Client: The target is a flavin reductase family protein from Hyphomicrobiales. Its site spans several strands and the neighbouring loops and helices.

Target sequence: MTMTVMPQGFPSMDDAQFRAAMRQLAAGVAVVTTVDGGRRYGITVTSAASVSEDPPLISIGVNKQSWICDALMRSRTFCISILGASQRDIAVGFSRLPRESRFDAGEWTTLATGAPALVGAPAIFDCELFTSVEVKTHHLVIGRILTTRTADSAPLIYRDRKYLTVNEMAD

Starting minibinder, 70 residues: NSSEEEDADIDAEIRRIKNKLEAIAEQFDDAFEDDDGGLGSEDDLEEIQAMFRQLMPVVKQLIKVLLKRQ

Predicted starting complex, target first:
Amino acid sequence: MTMTVMPQGFPSMDDAQFRAAMRQLAAGVAVVTTVDGGRRYGITVTSAASVSEDPPLISIGVNKQSWICDALMRSRTFCISILGASQRDIAVGFSRLPRESRFDAGEWTTLATGAPALVGAPAIFDCELFTSVEVKTHHLVIGRILTTRTADSAPLIYRDRKYLTVNEMAD
Amino acid sequence: NSSEEEDADIDAEIRRIKNKLEAIAEQFDDAFEDDDGGLGSEDDLEEIQAMFRQLMPVVKQLIKVLLKRQ
């Protein structure tokens, strides 16, 4: 349990208790993509977060060992497609399918950077690399948003190891 | 040399913030990854989500300081 190293005087948290609590934090699901040397790369993340409105910055976490990492750093461009409920199979595929099969599902276009953008996604952020911060096993990658698109669709949510969606609450 | 002192102060602040980021990250297990390089494990997604949520306020501090240098 990495949480056992705490300031003196505080009890350590049990690893299972920590994970159980963290599973309750609902998150949107995105795919992060880039293109490098004519080849498309992509992974599923739940870490997309706004950083700044002016300048317009967004962040993602990328494992240093991931397939996309070196390609993204070389191309210095990437696209974040926030997934809709109907796009669950894309999310699962970008985390589980062989690399060469990941783009077979879904319809893909490009915006300003050439990185693959998922048609019909509730939100798309097409980015140039602004900076990255190496933190342990990951890079926290910050993108400057060049172009966005939106579509009217219910979001795909990840919570408690499940893919979910939401409905507007009734009055 | 007040410009050089200001740059040194900014660099020192960047180092302090990066050290804080590393300290926070050390509280989390390393994610296990398959050879395909994706985040394929649901446990990895939860751990990574938790880490980045704790890092984000400090990252926003870092970005503010980086923007001052430019």
């Amino acid at each position: 349990m990495t949480m056992t190293v705490m300031p003196q005087g505080f009890p350590s948290m049990d690893d299972a208790q920590f994970r159980a609590a963290m599973r309750q934090l609902a998150a949107g699901v995105a795919v992060v993509t880039t293109v490098d040397g004519g080849r498309r790369y992509g992974i599923t993340v739940t870490s997309a977060a706004s950083v700044s409105e002016d300048p317009p910055l967004i962040s993602i976490g990328v494992n240093k060992q991931s397939w996309i990492c070196d390609a993204l750093m070389r191309s210095r461009t990437f696209c974040i497609s926030i997934l809709g409920a109907s796009q669950r199979d894309i999310a699962v595929g970008f985390s589980r399918l062989p690399r060469e099969s990941r783009f077979d599902a879904g319809e893909w276009t490009t915006l300003a950077t050439g990185a693959p953008a998922l048609v019909g996604a509730p939100a798309i952020f097409d980015c140039e690399l602004f900076t990255s911060v190496e933190v342990k096993t990951h890079h926290l990658v910050i993108g400057r948003i060049l172009t966005t698109r939106t579509a009217d669709s219910a979001p795909l949510i990840y919570r408690d190891r499940k893919y979910l969606t939401v409905n507007e609450m009734a009055d | 040399n007040s410009s050089e002192e200001e740059d040194a102060d900014i660099d020192a602040e960047i180092r302090r913030i990066k050290n804080k980021l590393e300290a926070i990250a050390e509280q989390f297990d390393d994610a296990f990854e398959d050879d395909d390089g994706g985040l394929g494990s649901e446990d990895d997604l939860e751990e990574i989500q938790a880490m980045f949520r704790q890092l984000m306020p400090v990252v926003k501090q870092l970005i503010k300081v980086l923007l001052k240098r430019q």

Consultant: Every structure and outcome here is a model's prediction, plausible but unverified by measurement.

Client: Binder Q27 in helix 1 grazes target M3, loop residue L39 grazes target T44, N63 and S95, and E46 in helix 2 salt-bridges target R23 and R161. Any binding penalty from Q27->H/L39->S/E46->Q?

Consultant: None predicted, and no bonus either, so the start remains the working design. H27 and S39 make no lasting contact. Q46 hydrogen-bonds to the target backbone at R23 and D160, perhaps offsetting the lost salt bridges.

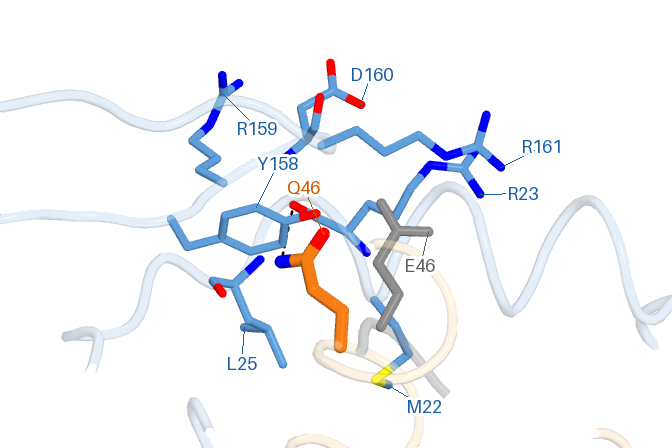
Binder E46->Q near target R23, D160 and R161, with the old side chain gray, the new one orange and target residues blue. Dashes in these pictures mark polar contacts in a single prediction; the discussion ignores those that don't recur across predictions.

Client: In helix 2, binder L45 rests on target T46 and Y158, while Q49 hydrogen-bonds to target L25's backbone. Does the L45->M/Q49->T variant hold on more tightly?

Consultant: Yes, in the model, and it becomes the working design. M45 adds packing on target V45 and a backbone hydrogen bond to T46. T49 nestles against target T46 and S47, hydrogen-bonding to both. A flexible chain and a short hydroxyl-bearing one probably suit this stretch, though their contributions are inseparable.

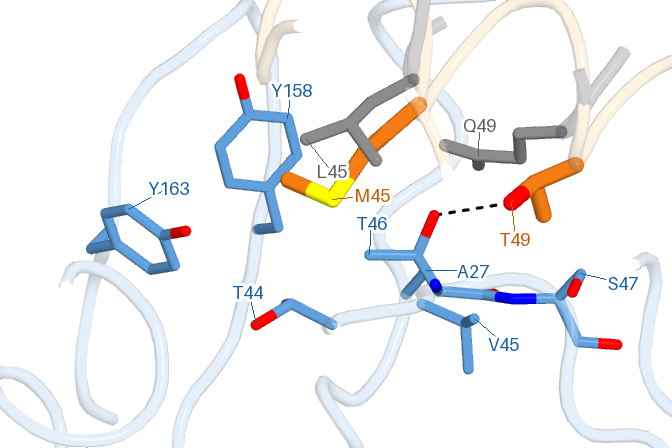
Binder L45->M/Q49->T near target V45, T46, S47 and Y158.

Client: Binder loop residue G40 has no steady partner, and M56 in helix 2 lies against target V51. How would you classify the effect of G40->Q/M56->D on binding?

Consultant: Decreased, by prediction. Q40 only brushes target T44 and S95, and D56 leaves target V51, merely skimming A49 and S50. Placing a charge beside that nonpolar valine is a likely cost.

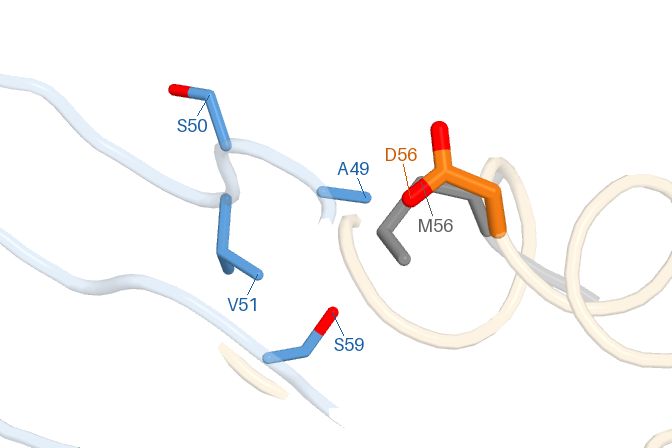
Binder M56->D near target A49, S50 and V51.

Client: Binder L39 now sits free. In helix 2, I48 touches target H138, and I63 touches target F130 and I142. Is L39->P/I48->T/I63->V a weaker or stronger partner?

Consultant: Stronger, the predictions suggest, and all three substitutions carry forward. P39 meets target N63 and Q65, T48 touches target G61 and hydrogen-bonds to H138, and V63 settles on target V51. A stiffer loop and a polar partner for the histidine may both help.

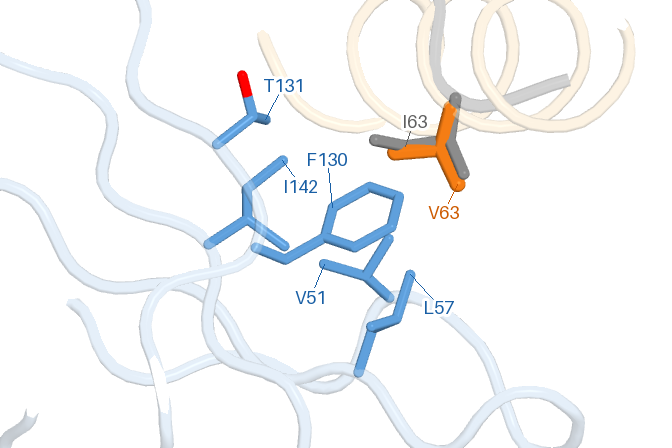
Binder I63->V near target V51, F130 and I142.

Client: Binder loop residue D34 is unengaged, M45 contacts target T44, T46 and Y158, and A50 in helix 2 grazes target M22. Would D34->E/M45->S/A50->V bind any differently from the working design?

Consultant: Yes, more weakly as modelled, and the binder shifts position. V50 reaches target F18 and M22, but neither E34 nor S45 holds a contact. Serine is probably too small to replace methionine's packing.

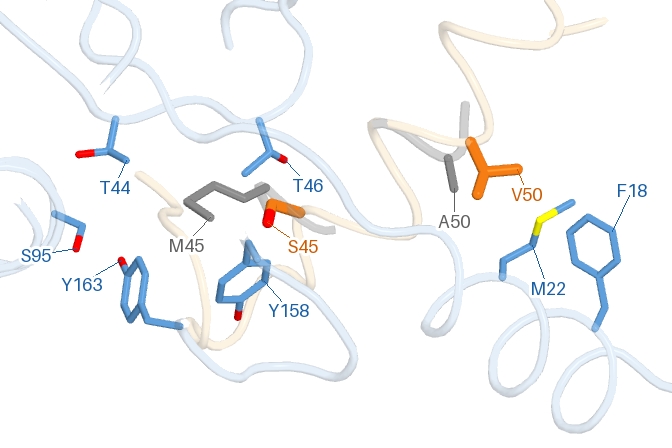
Binder M45->S/A50->V near target F18, M22, T46 and Y158.

Client: Binder P39 leans on target N63 and Q65, and T49 hydrogen-bonds to target T46 and S47. Any binding penalty from P39->A/T49->F?

Consultant: Yes, a predicted penalty. A39 just skims target S95, while F49 lies against target L25 and A27 without threonine's hydrogen bonds. Binder R53 also loses its bond to target A26, so the bulky ring may disturb its neighbours.

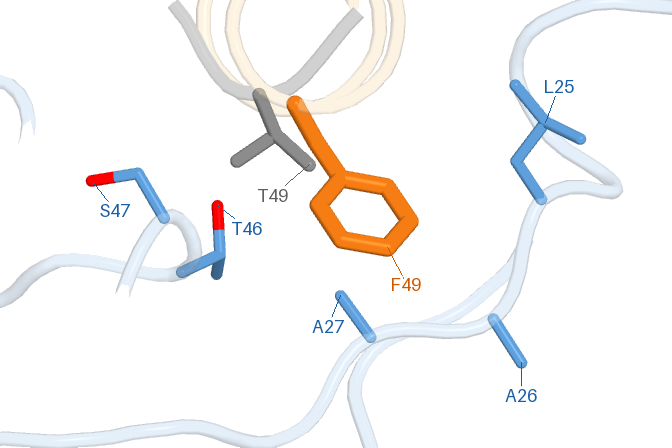
Binder T49->F near target L25, A27, T46 and S47.

Client: Binder E46 touches target R23, hydrogen-bonds to Y158 and salt-bridges R161. Binder L55, also in helix 2, brushes target V135. Does E46->L/L55->I hold on more tightly?

Consultant: Seemingly not; its modelled grip loosens. I55 sits more fully against target V135, but L46 keeps only target R23. Unlike the glutamine tolerated earlier, leucine's side chain cannot hydrogen-bond, which may explain the difference.

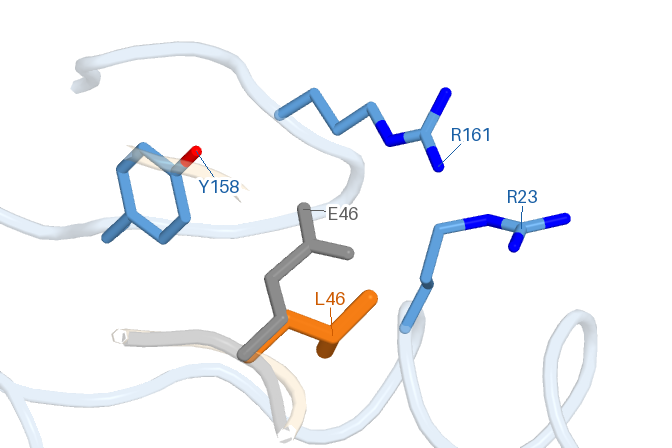
Binder E46->L near target R23, Y158 and R161.

Client: Along helix 2, binder D43 salt-bridges target R161, K60 touches target V51, and L67 covers target P55 and F130. Is binding increased, decreased or unchanged with D43->E/K60->L/L67->V?

Consultant: Predicted binding is decreased. L60 keeps target V51, but E43 loses the salt bridge and V67 no longer reaches target F130. Side-chain length may matter even when the chemistry is conserved.

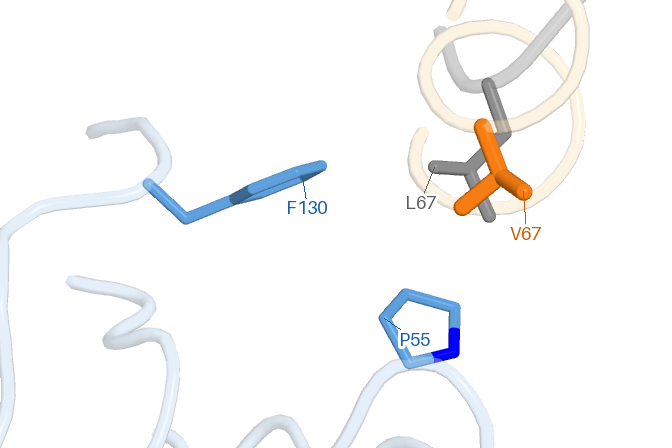
Binder L67->V near target P55 and F130.

Client: In helix 1, binder E26 rests against target K136, and F32 against target F18 and R19. Is E26->A/F32->Y a weaker or stronger partner?

Consultant: Apparently neither, as computed, so the working design stands. A26 only grazes target K136, and Y32 keeps target R19 alone. The lost packing seems to contribute little.

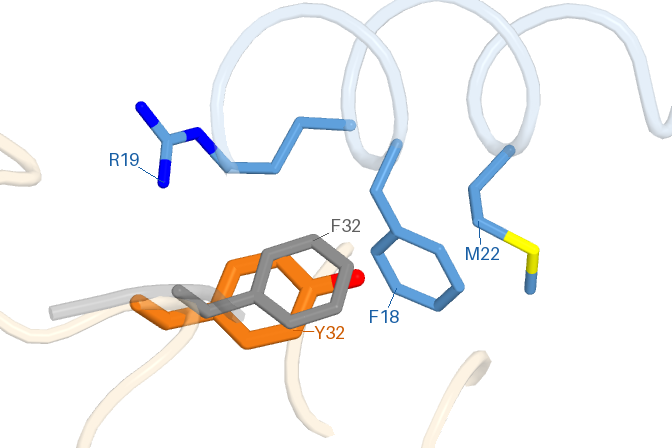
Binder F32->Y near target F18 and R19.

Client: Binder E26 still touches target K136, while R53 in helix 2 lies on target L25 and hydrogen-bonds to the L25 and A26 backbone. Would E26->D/R53->Y bind any differently?

Consultant: Yes, it is expected to bind more weakly. D26 gains a salt bridge to target K136, but Y53 finds no stable contact. A rigid ring probably cannot reproduce arginine's reach to those backbone carbonyls.

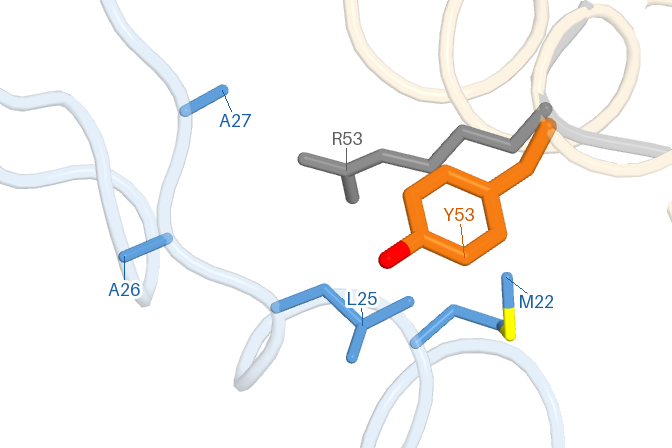
Binder R53->Y near target L25 and A26.

Client: In helix 1, binder D30 skims target D15, and A31 touches target F18 while its backbone hydrogen-bonds to target R19. Any binding penalty from D30->R/A31->F?

Consultant: The model shows neither penalty nor bonus, so neither substitution is kept. R30 salt-bridges target D15, and F31 spreads over target D15, F18 and R19. These contacts do not explain the absence of a gain.

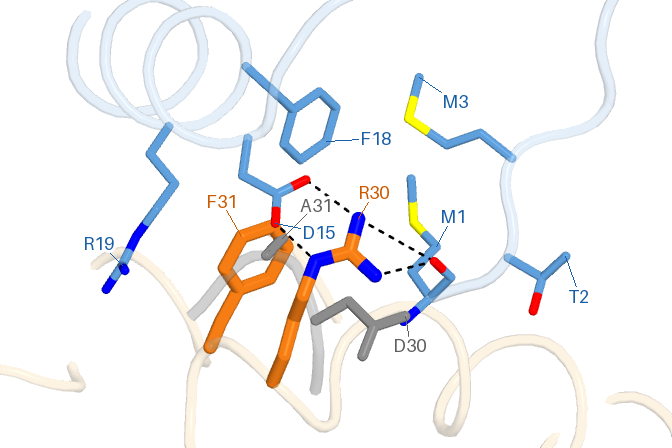
Binder D30->R/A31->F near target D15, F18 and R19, with the old binder laid onto the new pose.

Client: Binder A31 contacts target F18 and R19, M45 contacts target T44, T46 and Y158, and T48 contacts target G61 and H138. Does A31->D/M45->V/T48->K hold on more tightly?

Consultant: No, its predicted grip slackens. D31 disengages, V45 loses target T44, and K48 touches target H138 without the hydrogen bond or the G61 contact. Any of these losses could be responsible.

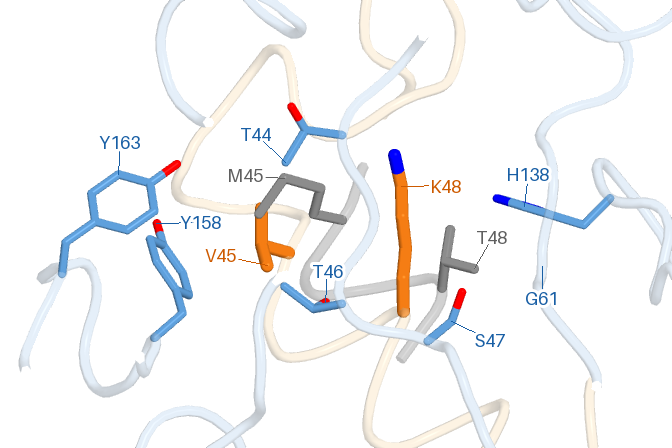
Binder M45->V/T48->K near target T44, T46, G61 and H138.

Client: Binder A25 in helix 1 touches target K136, D44 in helix 2 hydrogen-bonds to target N63 and H138, and terminal Q70 brushes target F130. How would you classify A25->I/D44->L/Q70->W?

Consultant: As a decrease in computed binding. I25 adds target V135 and W70 lies on target F130, but L44 has no steady partner. The extra nonpolar contact apparently fails to repay the loss of aspartate's hydrogen bonds.

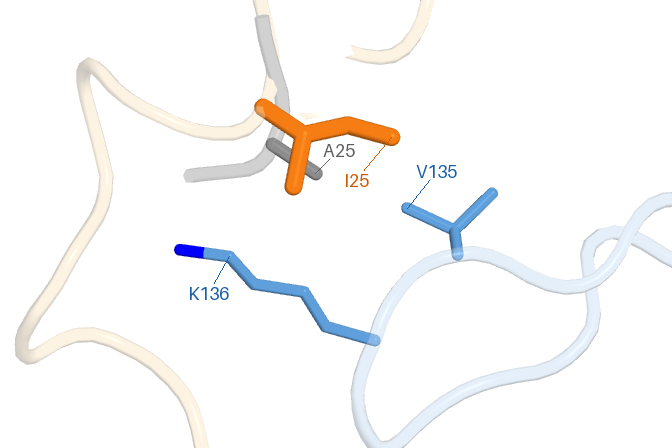
Binder A25->I near target V135 and K136.

Client: Binder F32 sits against target F18 and R19, and A50 grazes target M22. Is F32->M/A50->V a weaker or stronger partner?

Consultant: Neither, by prediction, and the working design stays. M32 only brushes target H138, while V50 presses on target M22. The effects may cancel, or both positions may be tolerant, which would fit M45->S being the costly substitution in the earlier variant containing V50.

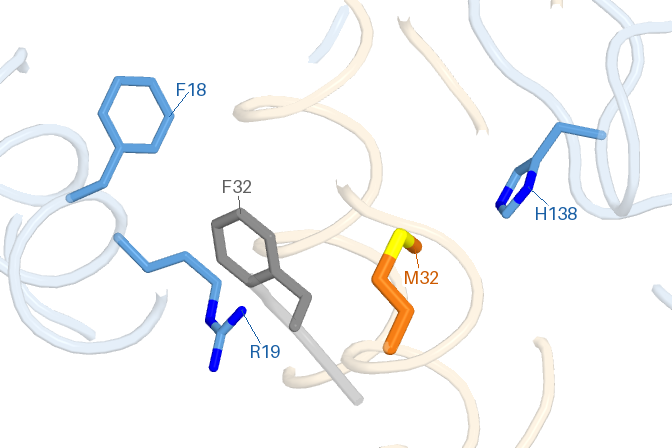
Binder F32->M near target F18, R19 and H138.

Client: Binder A31 contacts target F18 and R19, and G40 in the loop now skims target S95. Would A31->L/G40->D bind any differently from the working design?

Consultant: Yes, more strongly in the model, and both substitutions are kept. L31 rests on target D15 and F18. D40 touches target I43, hydrogen-bonds to S66 and salt-bridges R102. Its carboxylate plausibly anchors the loop through a charge pairing unavailable to glycine or glutamine, though L31 may share the credit.

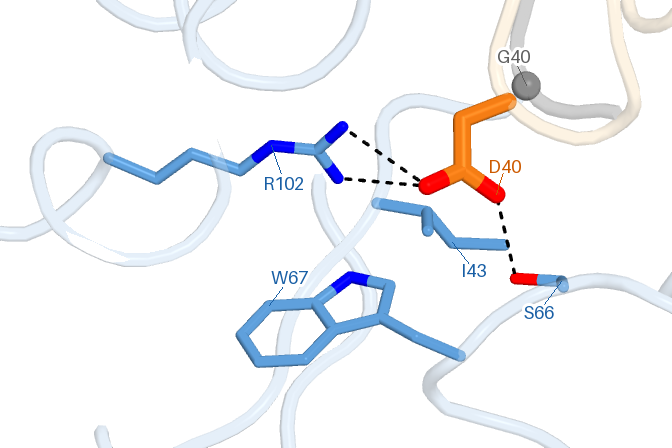
Binder G40->D near target I43, S66 and R102.

Client: Which design is best overall?

Consultant: The one carrying A31->L/L39->P/G40->D/L45->M/I48->T/Q49->T/I63->V. It is predicted to be far better than the start, with a confidently modelled interface.

Its sequence: NSSEEEDADIDAEIRRIKNKLEAIAEQFDDLFEDDDGGPDSEDDMEETTAMFRQLMPVVKQLVKVLLKRQ

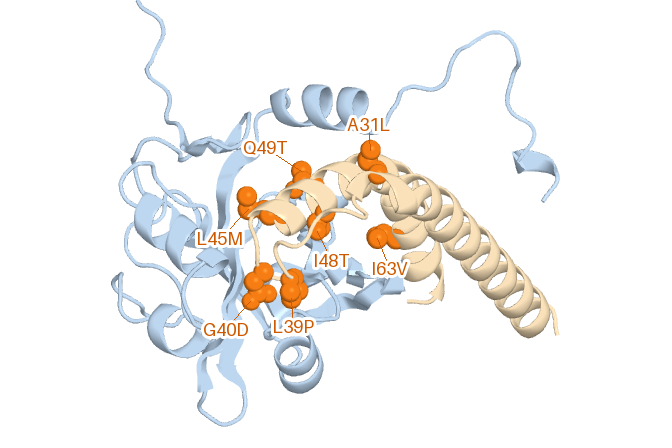
The whole final complex, with the target pale blue, the binder pale orange and side chains that differ from the start as orange spheres.

Client: What does this target want from a binder?

Consultant: The substitutions come in groups, so individual roles are inferred. The predictions favor an interface carried mainly by helix 2: a long nonpolar M45 across target T44 to T46 and Y158, small hydroxyl-bearing T48 and T49 for target H138, T46 and S47, and aromatic F52 against target I60, G61, H138 and L140. Farther along, nonpolar V63 meets target V51, and L67 reaches target P55 and F130.

Around that core, they favor a loop with rigid P39 and acidic D40, the latter facing target R102. Binder D43 and E46 pair with target R161, D44 bonds to target N63 and H138, and R53 reaches the target backbone at A26. In helix 1, position 31 suits a nonpolar side chain beside target F18, while 32 looks forgiving.

They disfavor shortening binder 45 or 67, lengthening 43, aromatic rings at 49 or 53, charges at 31, 48 or 56, and trading the hydrogen-bonding side chains at 44 or 46 for leucine.